Fitting a nanobody to a PqqD family protein

The target was a bacterial PqqD family protein of the HPr-rel-A system, possibly a single domain of it. Its binding site combined a face of beta strands and loops with a largely hydrophobic patch on the neighbouring helices.

Target sequence: MNKQLTDITVSDTGFVFNPSTGQTFLLNKTGLFLVKLLQSGVSVKKFPACLEKEYHIQQKEAREDIREFLSLMRDMGFKVEDI

Starting nanobody: QVQLQESGGGLVQAGGSLRLSCAASGRTFSDWTIGWFRQAPGKEREFVTAINSDGSNINYADSVKGRFTISRDNAKNTAYLQMNSLKPEDTAVYYCAGAAVDDRGPAMSEVYWGQGTQVTVSS

Backbone model:
Amino acid sequence: MNKQLTDITVSDTGFVFNPSTGQTFLLNKTGLFLVKLLQSGVSVKKFPACLEKEYHIQQKEAREDIREFLSLMRDMGFKVEDI
Amino acid sequence: QVQLQESGGGLVQAGGSLRLSCAASGRTFSDWTIGWFRQAPGKEREFVTAINSDGSNINYADSVKGRFTISRDNAKNTAYLQMNSLKPEDTAVYYCAGAAVDDRGPAMSEVYWGQGTQVTVSS
């Protein structure tokens, strides 16, 4: 099952919805920011720097948070890179 | 355990109004984001509107902008959907959904769903 981010609706309030499967989840502000970066084709290797710049999160802690977030996306069936 | 319950659905003529409520039980949902979805017969469920915990971020599907208004009363653990200028195309089961998501680092959570309330708009 290869889910693409173009197959889902993403609201500005953080709801992500797949109308074909009915699967729905809620992103926080930084999660939504990362999903938008993925939709724009930004490599996950750049995510720590992007979070540091936009939200002032230390890159070391950002990497761990990103790894957990991407693992959760993969559990939902999305094909995303490892950090 | 959180349970969401919609109410306020019914039969209304085109051009009319209804107000839906979504009440939570089992815990306060004042730090939740709440959304409304709908599903018409034979169609996929679709996003209608959502409101964040303090009401500072609201968005609407294009098909309902200017006609529907989402609001919340955190003291009553309730969100509302005011539906004005209703059209037959608004006929659907309306569901509320929501969850709290941690404000640290990037996060996601699966949402809790209500059981739905029927809205029928006759021409």

All structures and binding effects here came from computation, not experiment. Residues are numbered sequentially along each chain, not by an antibody scheme.

The nanobody's third binding loop, CDR3, paired its backbone with target Leu26 and Asn28 and set Pro106 and Met108 against the helices. CDR1, CDR2 and the framework covered the area around target Phe15. Each candidate was built from and compared with the best design so far, called the reference.

The first candidate changed glycine 35 to leucine in CDR1, with isoleucine 58 to histidine and asparagine 59 to leucine in CDR2. It ranked worse. Leu35 reached target Leu26, but His58 made no stable contact, and Leu59 merely rested against target Thr13, where asparagine had formed a hydrogen bond. The added packing may not have repaid that loss.

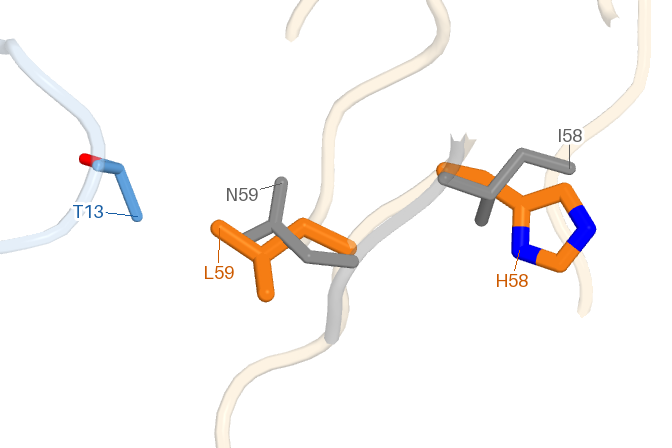
Asparagine 59 to leucine and isoleucine 58 to histidine near target Thr13, with the old binder overlaid on the new pose, old side chains gray, new ones orange and the target blue. Here and below, any dashes link polar atoms that lie close in one sampled model; the description keeps to bonds found in a majority of the models.

Replacing glycine 98 with lysine and alanine 107 with glycine, both in CDR3, was predicted to be harmful. Lys98 found no steady partner. Gly107 kept the backbone hydrogen bonds to target Asn28, though glycine's flexibility may have loosened the loop.

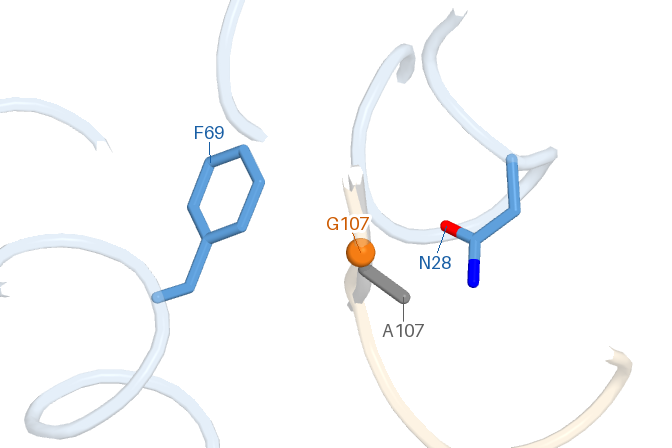
Alanine 107 to glycine, beside target Asn28 and Phe69.

For glycine 35 to proline with glycine 105 to serine, the predicted effect was negative. Pro35 leaned on target Phe15, and Ser105 met target Asp65 while losing a backbone bond to Thr30. Binder Asn57 and Asn59 also lost their hydrogen bonds, a possible cost.

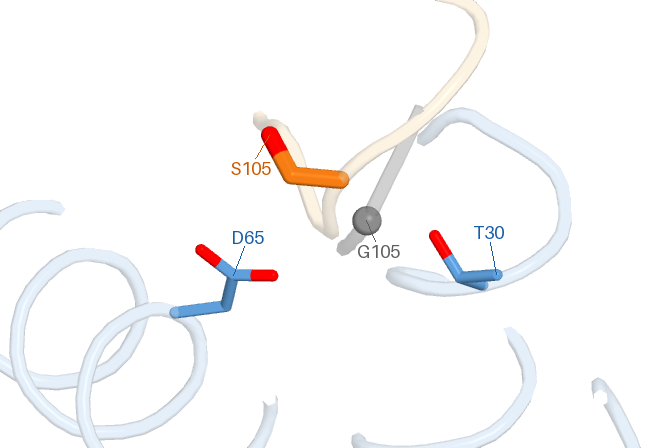
Glycine 105 to serine, with target Thr30 and Asp65.

The next candidate combined alanine 50 to glutamine, glycine 105 to glutamine and proline 106 to serine. It ranked far worse and could not be placed reliably on the target. In the reference, Ala50 of CDR2 lay against target Thr13 and Phe15, while Pro106 nestled among target Thr30, Leu34, Asp65 and Phe69. Polar side chains may have suited these spots poorly.

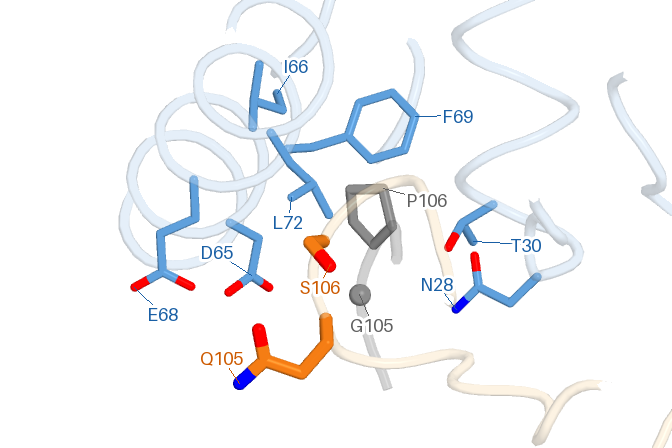
Proline 106 to serine and glycine 105 to glutamine, overlaid on the earlier pose near target Thr30, Asp65 and Phe69.

Glycine 98 to phenylalanine, proline 106 to leucine and serine 109 to leucine gave a design far inferior by the score. Its binding geometry was uncertain, so contacts could not explain the result. All three added bulk to CDR3, and one removed the proline ring that restrained its backbone.

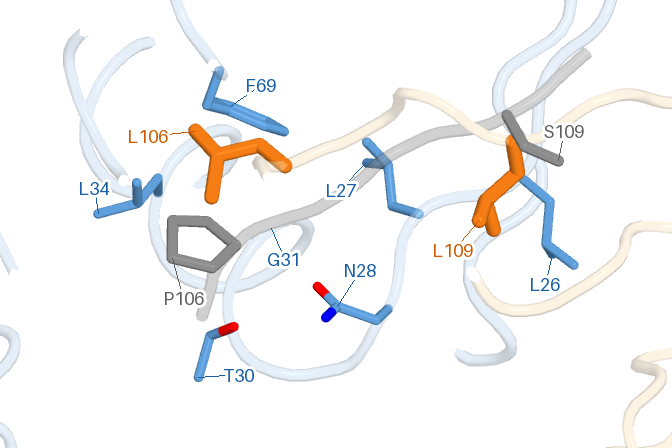
Proline 106 to leucine and serine 109 to leucine, overlaid on the earlier pose near target Leu26, Leu34 and Phe69.

Changing isoleucine 34 to valine, glycine 35 to glutamate and proline 106 to alanine had a strongly negative predicted effect. No dependable pose emerged. The original CDR1 residues had only grazed target Phe15; a charge near that ring, or reduced packing at binder position 106, could have been responsible.

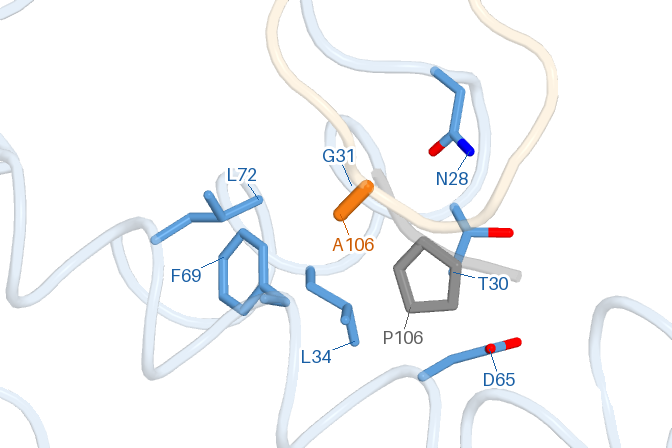
Proline 106 to alanine, with target Thr30, Leu34, Asp65 and Phe69.

A candidate carrying alanine 99 to glycine, glycine 105 to serine and methionine 108 to isoleucine ranked better. Ile108 retained methionine's contacts with target Phe25, Leu27, Phe69, Leu72 and Met73, and added Met76 and Phe78. The branched side chain plausibly fitted this hydrophobic pocket more snugly, although its effect was not isolated. Position 99 still only brushed target Leu26, and Ser105 kept the backbone bond to target Asn28 but not Thr30. All three replacements entered the reference.

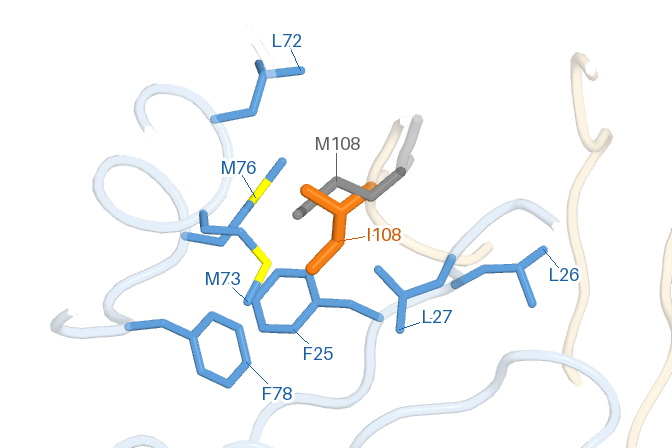
Methionine 108 to isoleucine, among target Phe25, Leu27, Leu72, Met73, Met76 and Phe78.

Aspartate 102 to proline and serine 109 to alanine were together predicted to be helpful. Both CDR3 positions kept their backbone hydrogen bonds, to target Asn28 and Leu26 respectively, so no new contact accounted for the gain. Proline may have helped hold the loop in its bound shape. Both were carried forward.

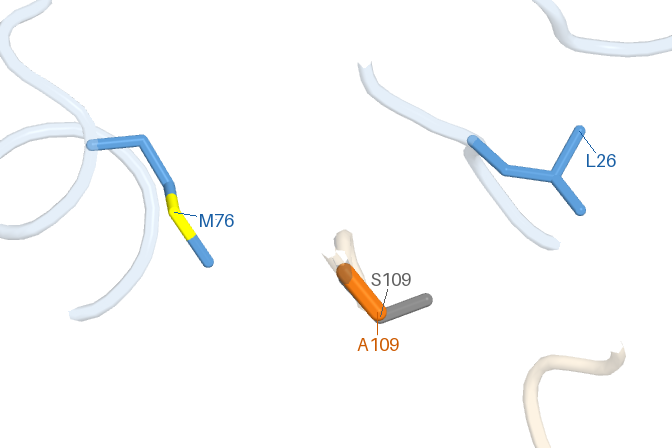
Serine 109 to alanine, near target Leu26 and Met76.

With aspartate 103 to serine and alanine 107 to glutamate, the design ranked far worse. Ser103 gained a backbone bond to target Asn28 and Glu107 preserved the existing ones, but binder Glu110 lost contact with target Phe25 and Met76. A new negative charge near target Phe69 and Leu72 may have outweighed the extra hydrogen bonding.

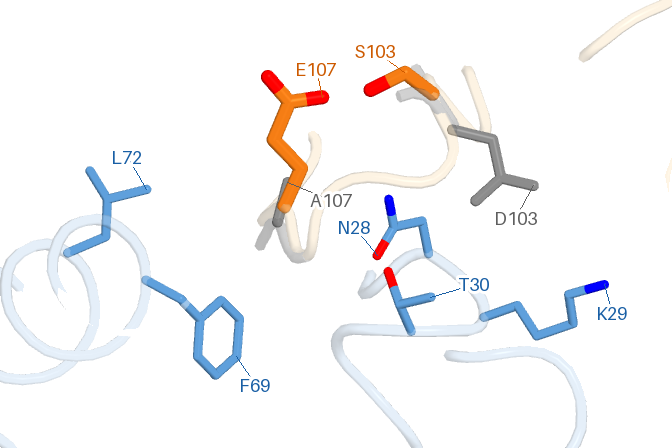
Alanine 107 to glutamate and aspartate 103 to serine, with target Asn28, Thr30, Phe69 and Leu72.

Asparagine 57 to leucine, paired with alanine 107 to serine, was superior by the score. In CDR2, Leu57 gave up a hydrogen bond to the backbone of target Asp12 and lay against both Asp12 and Thr13. Ser107 stayed small and kept its backbone bonds to target Asn28. Either replacement could have supplied the gain, and both were retained. In this new reference, binder Asp103 also formed hydrogen bonds with target Asn28 and Thr30.

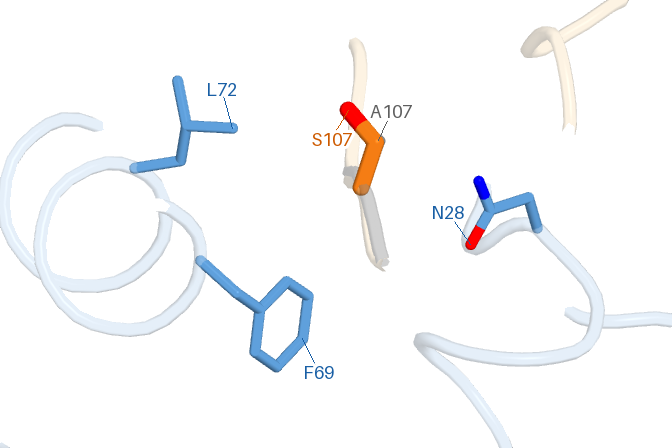
Alanine 107 to serine, beside target Asn28, Phe69 and Leu72.

The predicted effect of glycine 98 to leucine with alanine 109 to arginine was negative. Leu98 made no lasting contact, and Arg109 offered only the backbone bond to target Leu26 that alanine already made. Binder Asp103 lost its hydrogen bonds, suggesting that the larger residues disturbed the loop.

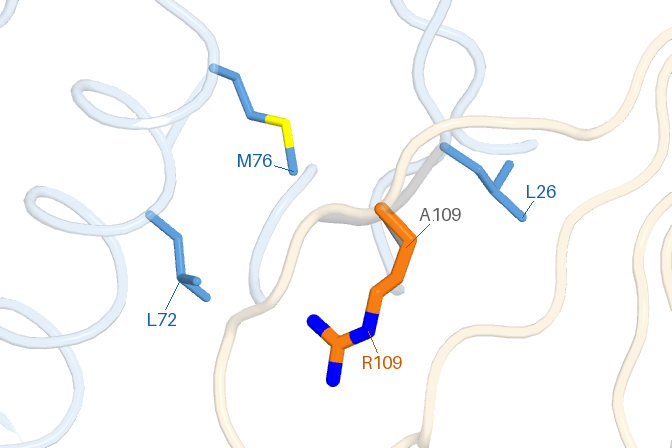
Alanine 109 to arginine, near target Leu26, Leu72 and Met76.

Glycine 99 to alanine and glutamate 110 to proline were predicted to be harmless, ranking about level with the reference. Ala99 remained at the fringe of target Leu26. Pro110 touched target Met76 as well as Phe25, while binder Ile108 lost target Phe78, perhaps an even trade. The reference stayed unchanged.

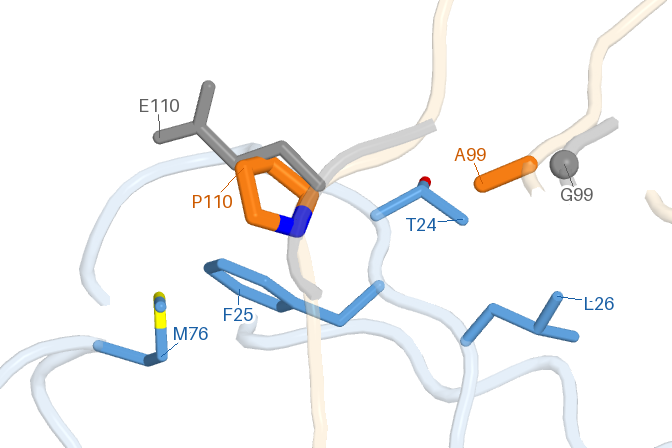
Glutamate 110 to proline and glycine 99 to alanine, with target Phe25, Leu26 and Met76.

Next came glycine 35 to arginine and serine 105 to arginine, a pair predicted to be very harmful. Arg105 had the same partners as serine, target Asn28 and Asp65. Arg35 reached target Leu26, but binder Thr33 lost its packing against both that residue and Phe15. The long, charged side chain may have crowded this hydrophobic face.

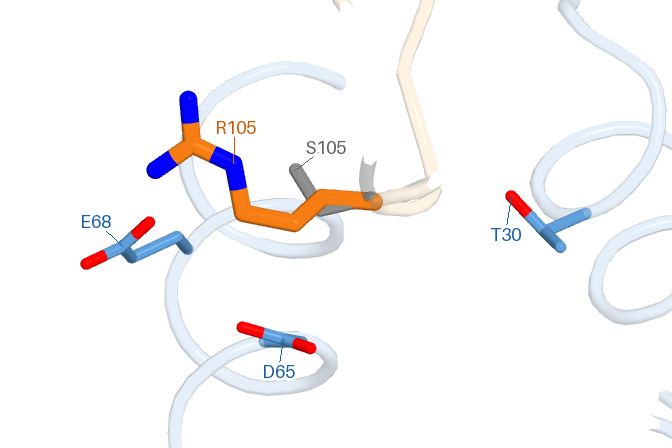
Serine 105 to arginine, near target Thr30, Asp65 and Glu68.

Serine 105 to glycine, proline 106 to alanine and alanine 109 to arginine made a candidate inferior by the score. Ala106 still touched target Thr30 and Phe69 but no longer Leu34 or Asp65, and Gly105 also lost Asp65. Arg109 simply kept its backbone bond. Thinner packing against the helices was a plausible cause.

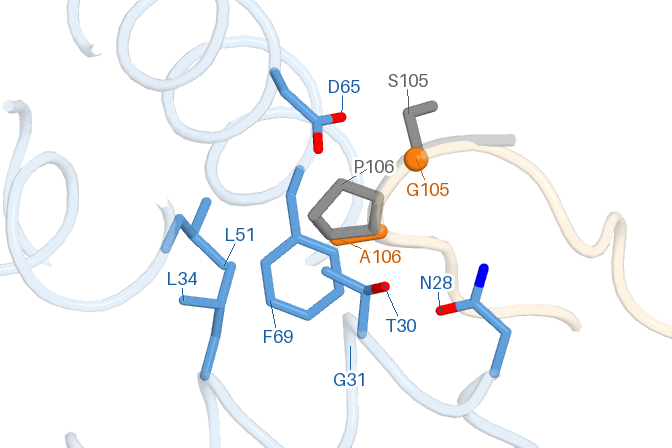
Proline 106 to alanine and serine 105 to glycine, with target Thr30, Leu34, Asp65 and Phe69.

The candidate with threonine 33 to asparagine and serine 107 to alanine ranked far worse. In CDR1, Asn33 exchanged contact with target Phe15 for a hydrogen bond to the Thr13 backbone. Ala107 held its backbone bonds, but binder Asp103 let go of target Asn28 and Lys29. Alanine had served in earlier references, which cast suspicion on Asn33 without proving it responsible.

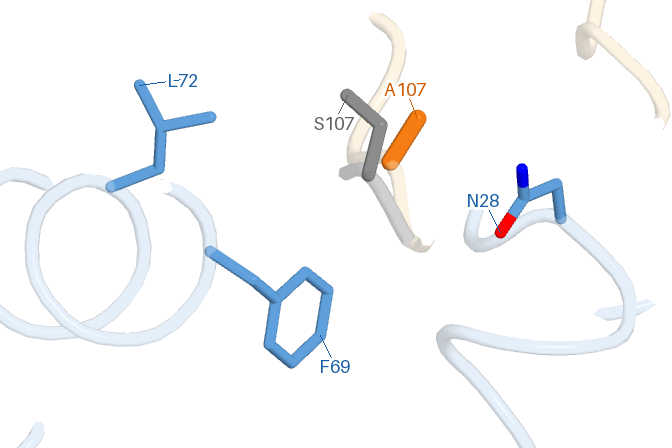
Serine 107 to alanine, beside target Asn28, Phe69 and Leu72.

For threonine 33 to aspartate, serine 107 to valine and valine 111 to alanine, the predicted effect was strongly negative. Asp33 lost target Leu26, Ala111 lost target Phe15 and Phe25, and Val107 kept only part of the hydrogen bonding to target Asn28. The strand face probably suffered from gaining a charged neighbour while losing hydrophobic cover.

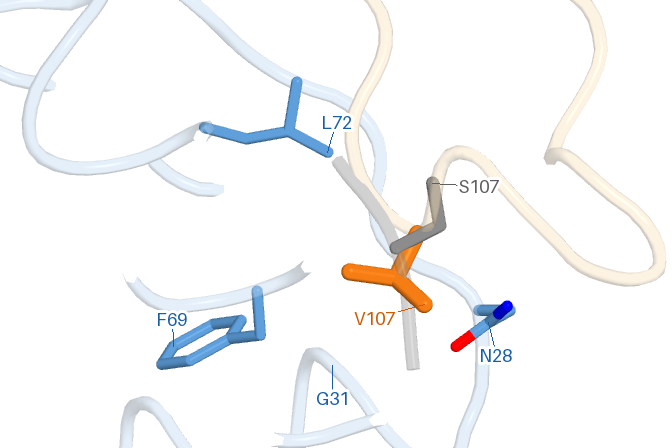
Serine 107 to valine, with target Asn28, Gly31, Phe69 and Leu72.

Glycine 98 to glutamine with valine 101 to arginine was far inferior by the score, and gave no trustworthy pose. Val101 had rested on target Leu26 and Asn28, where a long, charged residue might fit badly, but the cause remained uncertain.

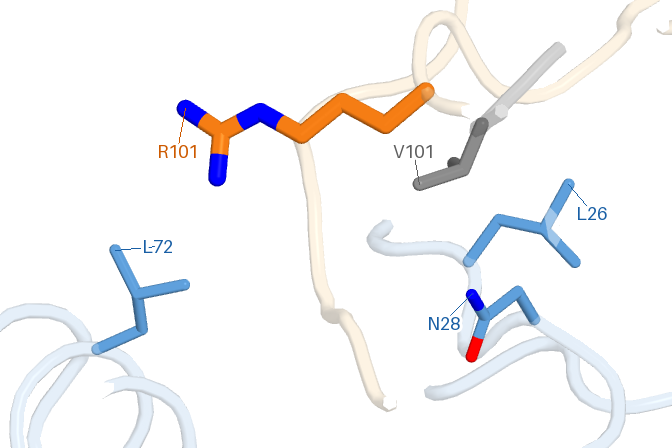
Valine 101 to arginine, near target Leu26, Asn28 and Leu72.

Changing glycine 98 to serine and proline 102 to threonine was predicted to be harmful. Ser98 only skimmed target Leu26. Thr102 kept the backbone bond to target Asn28, but its neighbour Asp103 lost hold of that residue, consistent with a less well organized loop.

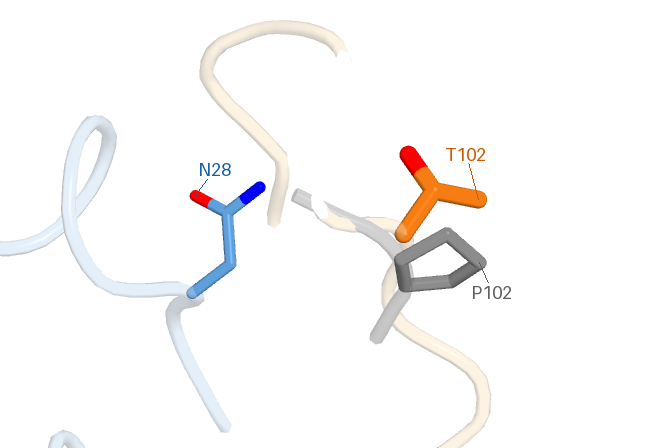
Proline 102 to threonine, beside target Asn28.

The best design overall was therefore the reference carrying Leu57, Gly99, Pro102, Ser105, Ser107, Ile108 and Ala109. It ranked far better than the starting nanobody, and its interface was predicted with confidence.

Final sequence: QVQLQESGGGLVQAGGSLRLSCAASGRTFSDWTIGWFRQAPGKEREFVTAINSDGSLINYADSVKGRFTISRDNAKNTAYLQMNSLKPEDTAVYYCAGGAVPDRSPSIAEVYWGQGTQVTVSS

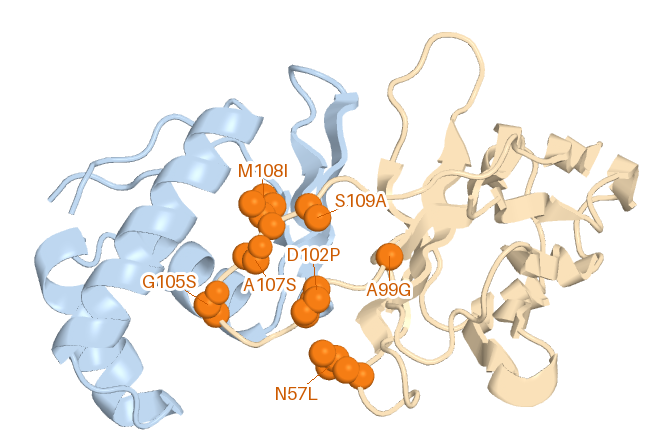
The whole final complex, with the target pale blue, the binder pale orange and side chains that differ from the start as orange spheres.

The predictions favored a binder whose CDR3 backbone bonded to target Leu26 and Asn28, with proline at 106 against the helices and isoleucine at 108 in the hydrophobic pocket. Around those anchors they favored proline at 102, aspartate at 103 within reach of target Asn28 and Thr30, and small residues at 105, 107 and 109. On the strands, the binder's compact Thr33, Val101 and Val111 covered the surface around target Phe15 and Leu26, while binder Leu57 and Asn59 met the loop at target Thr13.

The changes to avoid, by these predictions, were enlarging binder Gly35 or Gly98, removing Pro106, putting glycine, valine or glutamate at 107, and bringing charged or strongly polar side chains onto the hydrophobic strand face. Because every candidate combined replacements, these preferences were inferences from patterns, firmest where several different substitutions pointed the same way.